# Designing a minibinder against HlyU

The target is the bacterial transcriptional activator HlyU.

Target sequence: MESKEAIAALLALGQRTRLDAYRLLLEQGPDGLRVTEISKRLGVNISTMSRHLGHLERTGLLHSWRLEREVIYAVDDNGIQQLMNFLTENCCRANPATCKWADHPSEK

Starting binder: SIEDLSREERLDLLLEAMEGDMADFRRKMEAVKDSPDAWELMIRHFLEFADKFNAKAQEYMTDKDLDEYLDQ

Every structure and binding effect described here is a computational prediction, not a measurement.

## Phe49Gly

Phe49, on the binder's second helix, rests against target Leu10 and Leu87. Substituting glycine leaves a weaker predicted binder. Gly49 makes no steady contact and the binder shifts, probably because nothing replaces the ring between those leucines. The starting design remains the baseline.

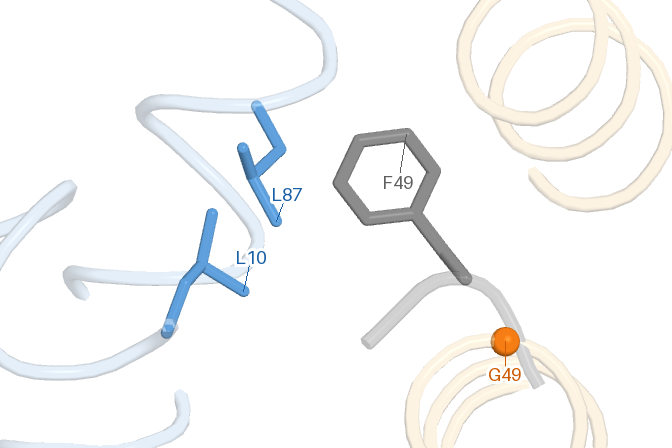
Phe49Gly, with the old side chain gray, the new residue orange and target Leu10 and Leu87 blue. These views use one predicted model apiece and draw its polar contacts as dashes; only those that persist from model to model count as bonds in the text.

## Phe49Gly/Leu66Met

This variant pairs the same glycine with methionine at Leu66, which touches target Leu11. Our model estimates that binding falls sharply. Met66 keeps that contact, but Gly49 again lacks a partner and binder Met61 loses target Leu11. The more flexible methionine may compound the missing ring.

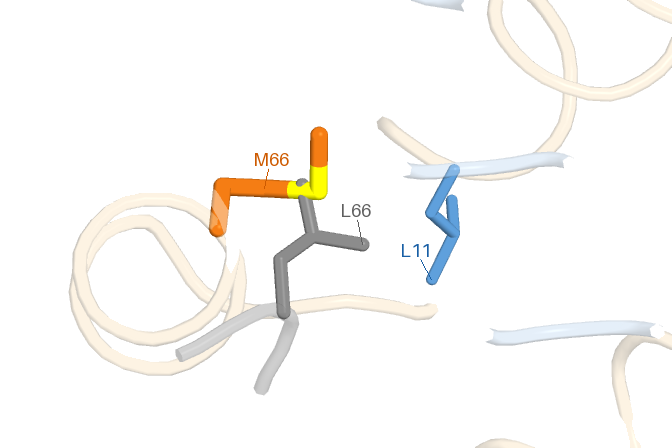
Leu66Met beside target Leu11.

## Ile43Trp

Ile43, on the second helix, nestles among target Leu26, Ile80 and Met84. With tryptophan, predicted binding heads downward. Trp43 meets target Tyr22 and Leu26 in a shifted pose, while binder Trp39 and Met42 lose contacts. The double ring seems too bulky for the original site.

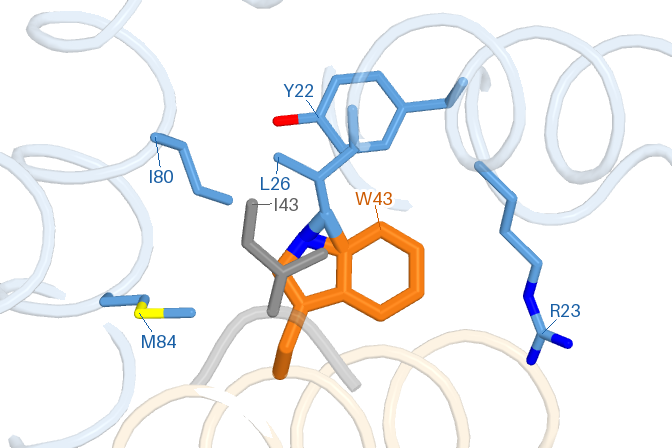
Ile43Trp with target Tyr22, Leu26, Ile80 and Met84.

## Leu47Phe/Leu70Phe

Binder Leu47 touches target Tyr22 and Arg23, while binder Leu70 only grazes target His55. Phenylalanine at both leaves predicted binding about the same. Phe47 adds target Leu19 and Leu26, and Phe70 reaches target Ala8, Ala12, His55 and Thr59. The pose shifts and contacts with target Ile7 and Leu10 are lost, perhaps offsetting the gains.

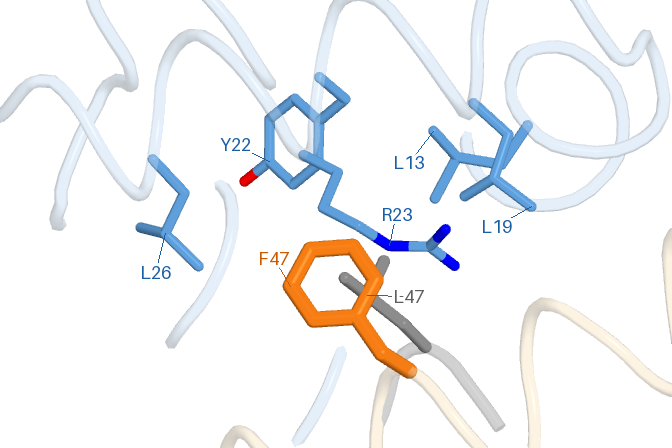
Leu47Phe with target Leu19, Tyr22, Arg23 and Leu26.

## Phe53Leu

Phe53, on the second helix, covers target Ile7, Leu10 and Leu11. Our model estimates that leucine changes binding little. It retains only Leu10, but the binder shifts and gains contacts elsewhere, which may compensate.

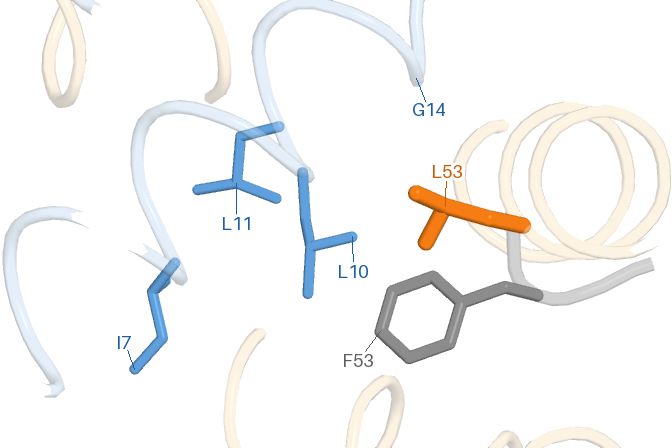
Phe53Leu with target Ile7, Leu10 and Leu11.

## Arg26Leu/Met61Arg

Binder Arg26 lies against target Thr88, and Met61, in a binder loop, against target Leu11. The predicted direction for this pair is steeply downward. The complex cannot be modelled reliably, so no contacts explain the drop. Placing a charge beside a leucine could be costly, but neither substitution can be singled out.

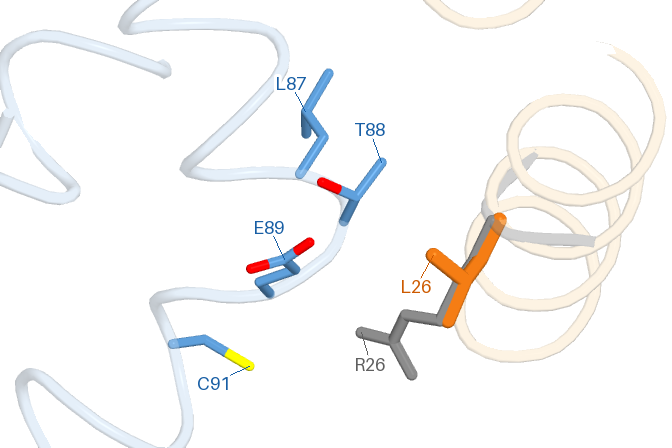
Arg26Leu laid onto the baseline's pose, near target Leu87 and Thr88.

## Met61Ile

Here the loop methionine touching target Leu11 changes alone. Isoleucine leaves a binder expected to hold less tightly. Ile61 has no lasting target contact, suggesting that a shorter, branched side chain lacks the reach.

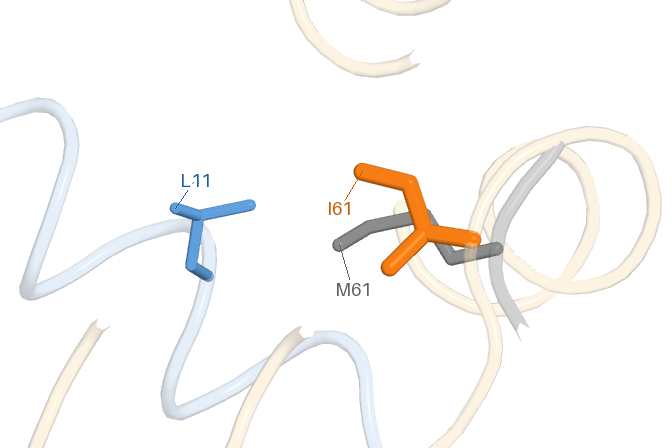
Met61Ile near target Leu11, with the old binder laid onto the new pose.

## Arg26Asn

Asparagine replaces the first-helix arginine that touches target Thr88. Our model estimates essentially unchanged binding. Asn26 meets target Cys91 instead, so arginine's length and charge appear dispensable.

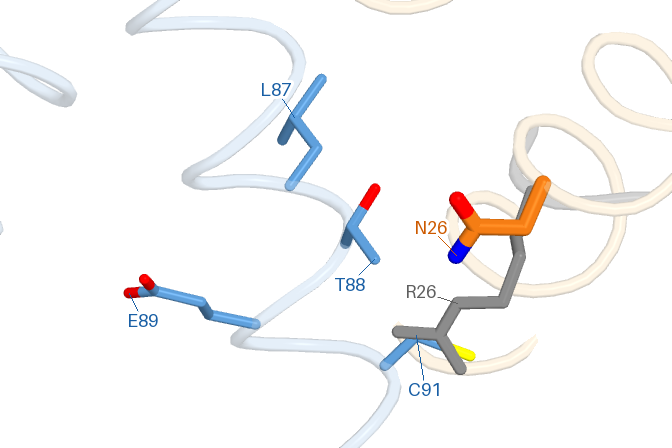
Arg26Asn with target Thr88 and Cys91.

## Met42Phe/Tyr69Trp

Binder Met42 touches target Met84, and binder Tyr69 spans target Lys4, Ile7, Ala8 and Leu11. Enlarging both sends predicted binding downward. Phe42 adds target Trp101, but Trp69 loses target Ala8 and binder Met61 leaves target Leu11. Either larger ring might be the poor fit.

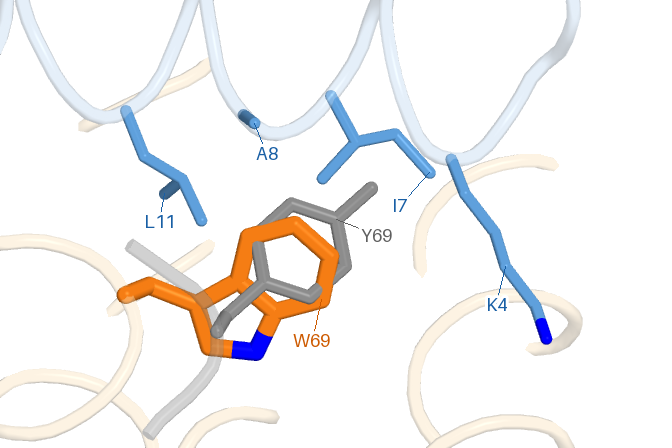
Tyr69Trp with target Lys4, Ile7, Ala8 and Leu11, the old binder laid onto the new pose.

## Ile43Phe

Phenylalanine replaces the isoleucine among target Leu26, Ile80 and Met84. This leaves a weaker binder in the prediction. Phe43 keeps those partners, yet binder Trp39 and Met42 lose target Ile80 and Met84, respectively. As with tryptophan, a ring here seems to displace its neighbours.

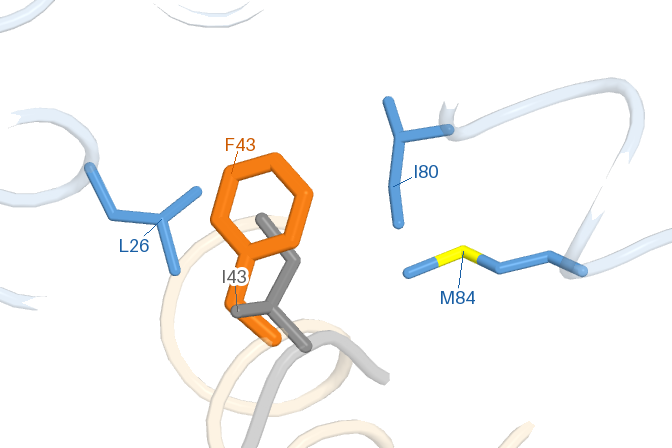
Ile43Phe among target Leu26, Ile80 and Met84.

## Ala50Ile/Asp51Glu

On the binder's second helix, Ala50 only brushes target Leu10 and Leu13, and Asp51 hardly reaches target Leu19 and Arg23. Our model estimates that lengthening both boosts binding.

In a shifted pose, Ile50 presses against target Leu13 and Leu19. Glu51 also touches Leu19 and forms salt bridges with target Arg16 and Arg23. Better hydrophobic filling and charge pairing could each contribute. This variant becomes the baseline.

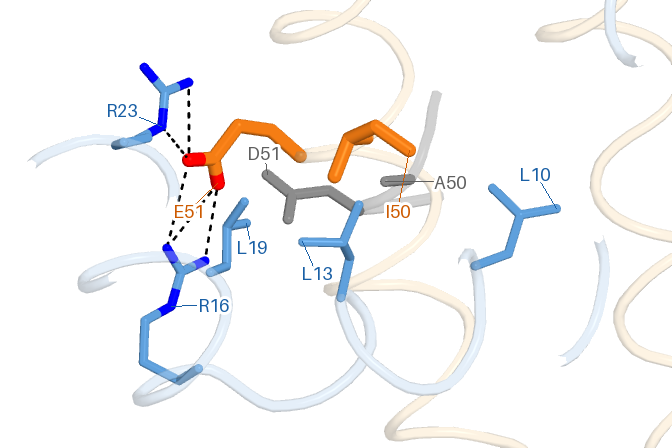
Ala50Ile/Asp51Glu with target Leu13, Arg16, Leu19 and Arg23.

## Leu47Phe

In the new baseline, binder Leu47 touches target Arg23 and Leu26. Phenylalanine leaves a binder predicted to be about equally good. It adds target Leu19 and Tyr22, but binder Glu51 loses Leu19, so the ring may simply redistribute the packing. Leucine stays.

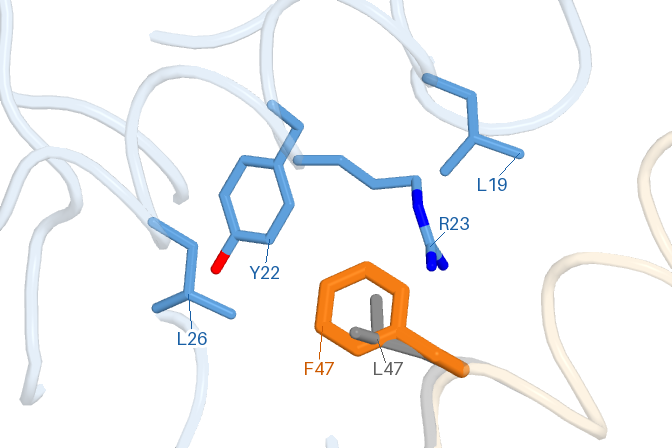
Leu47Phe with target Leu19, Tyr22, Arg23 and Leu26.

## Asn54Gln

Binder Asn54 hydrogen-bonds to the backbone of target Leu13, Gly14 and Gln15, and touches Gly14 and Leu19. With glutamine, predicted binding moves upward. Gln54 trades those backbone bonds for packing and a hydrogen bond with target Arg16. Its extra methylene probably provides the reach, and the substitution is carried forward.

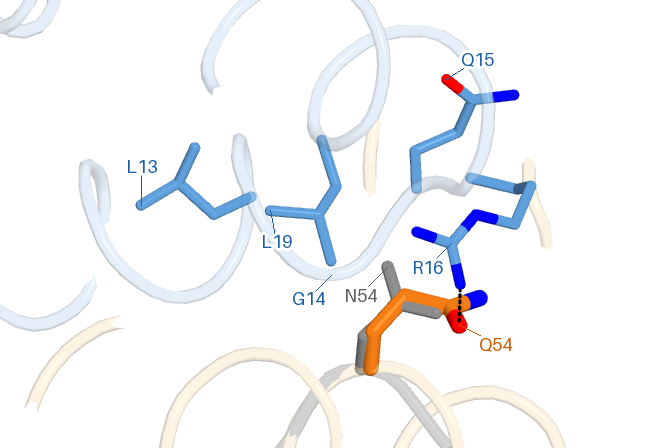
Asn54Gln with target Gly14, Gln15, Arg16 and Leu19.

## Arg26Glu

Binder Arg26 now hydrogen-bonds to the backbone of target Leu87. Our model estimates that reversing its charge makes little difference to binding. Glu26 rests against target Thr88, again suggesting that positive charge is unnecessary here. The baseline keeps arginine.

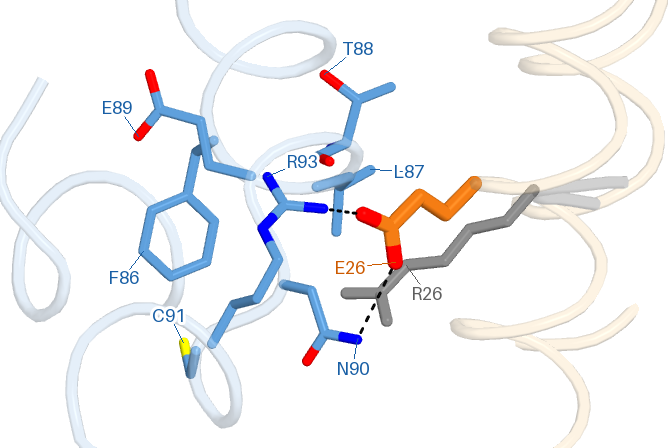
Arg26Glu with target Leu87 and Thr88.

## Phe53Met

Binder Phe53 now sits against target Leu10, Leu11 and Gly14. With methionine, predicted binding stays roughly level. Met53 exchanges target Leu11 for Leu13, and together with the leucine variant it suggests that several hydrophobic shapes can serve. Phenylalanine stays.

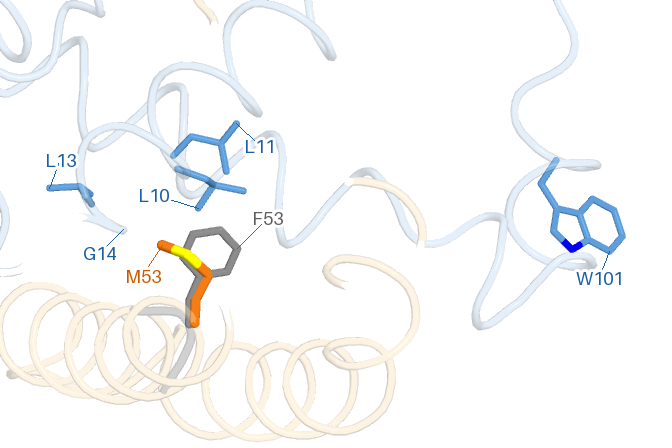
Phe53Met with target Leu10, Leu11, Leu13 and Gly14.

## Leu11Ile

The binder's own Leu11, on its first helix, touches target Ile7 and Leu11. Isoleucine leaves a stronger predicted binder and joins the baseline. Ile11 retains only target Leu11, so its own contacts do not explain the gain. The benefit may be indirect, as binder Gln54 now touches target Gln15 and binder Asp63 hydrogen-bonds to it.

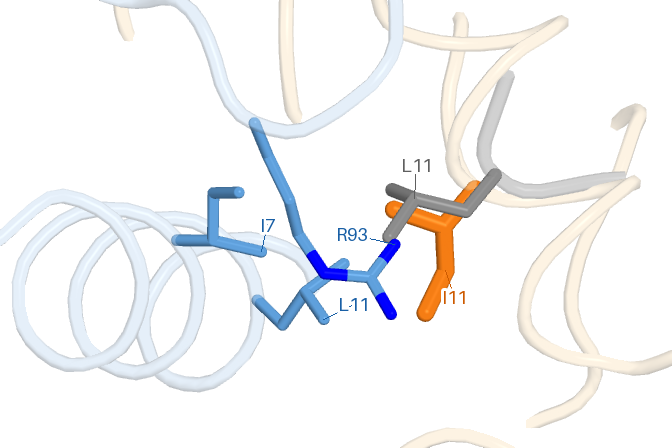
Binder Leu11Ile with target Ile7 and Leu11.

## Glu16Asn

Glu16, on the binder's first helix, has no stable target partner. Our model estimates that asparagine does not noticeably change binding. Asn16 has no partner either, which probably explains the result, and it is not kept.

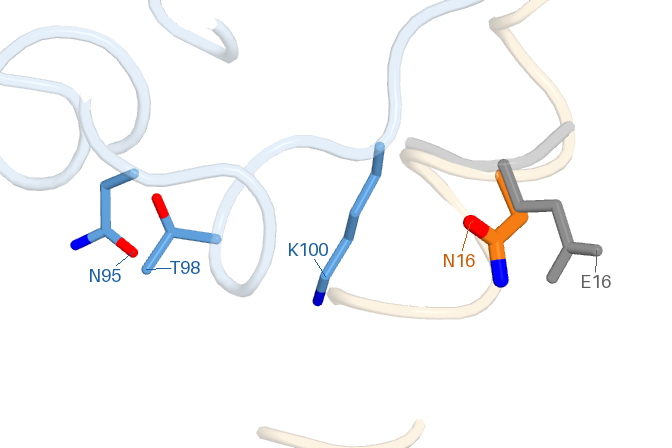
Glu16Asn with target Asn95, Thr98 and Lys100.

## Arg26Tyr

In this baseline, binder Arg26 lies against target Thr88. Tyrosine moves predicted binding in no clear direction and is not kept. It retains Thr88 and adds target Cys91 and Ala94, so extra contact here appears to be worth little.

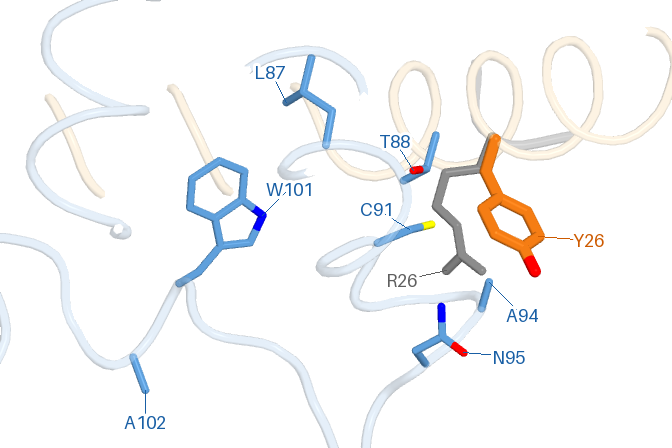
Arg26Tyr with target Thr88, Cys91 and Ala94.

## What HlyU wants from a binder

The best design carries Leu11Ile/Ala50Ile/Asp51Glu/Asn54Gln. It is predicted to bind far better than the start, with a confidently modelled interface.

Final binder: SIEDLSREERIDLLLEAMEGDMADFRRKMEAVKDSPDAWELMIRHFLEFIEKFQAKAQEYMTDKDLDEYLDQ

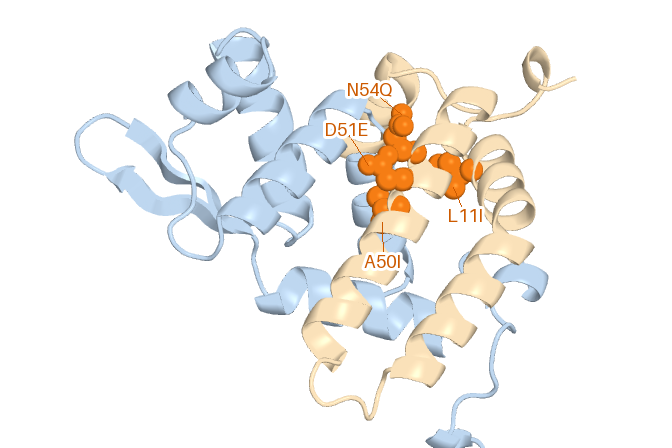
The final complex, with the target pale blue, the binder pale orange and substituted side chains as orange spheres.

The predictions favor a hydrophobic face centred on the binder's second helix. Ile43, Phe46 and Phe49, supported by Phe25, Met29 and Trp39, cover the target patch around Ile80, Met84 and Leu87. Binder Ile11, Phe53, Leu66 and Tyr69 gather around target Leu11, and isoleucine is preferred to leucine at binder position 11.

Nearby, the predictions favor longer reach. Binder Ile50 and Glu51, tested only together, supply a branched hydrophobe for target Leu13 and Leu19 and an acid for target Arg16 and Arg23. Binder Gln54 offers that same Arg16 a hydrogen-bonding amide. On the third helix, Asp67 and Asp71 also pair with target arginines, though neither is varied.

The predictions disfavor glycine at binder position 49, aromatic rings at 43, isoleucine in place of Met61, and the pairs Met42Phe/Tyr69Trp and Arg26Leu/Met61Arg. Positions 47 and 53 accept the other hydrophobic residues tried, and 26 accepts asparagine, glutamate or tyrosine, all without clear predicted gain.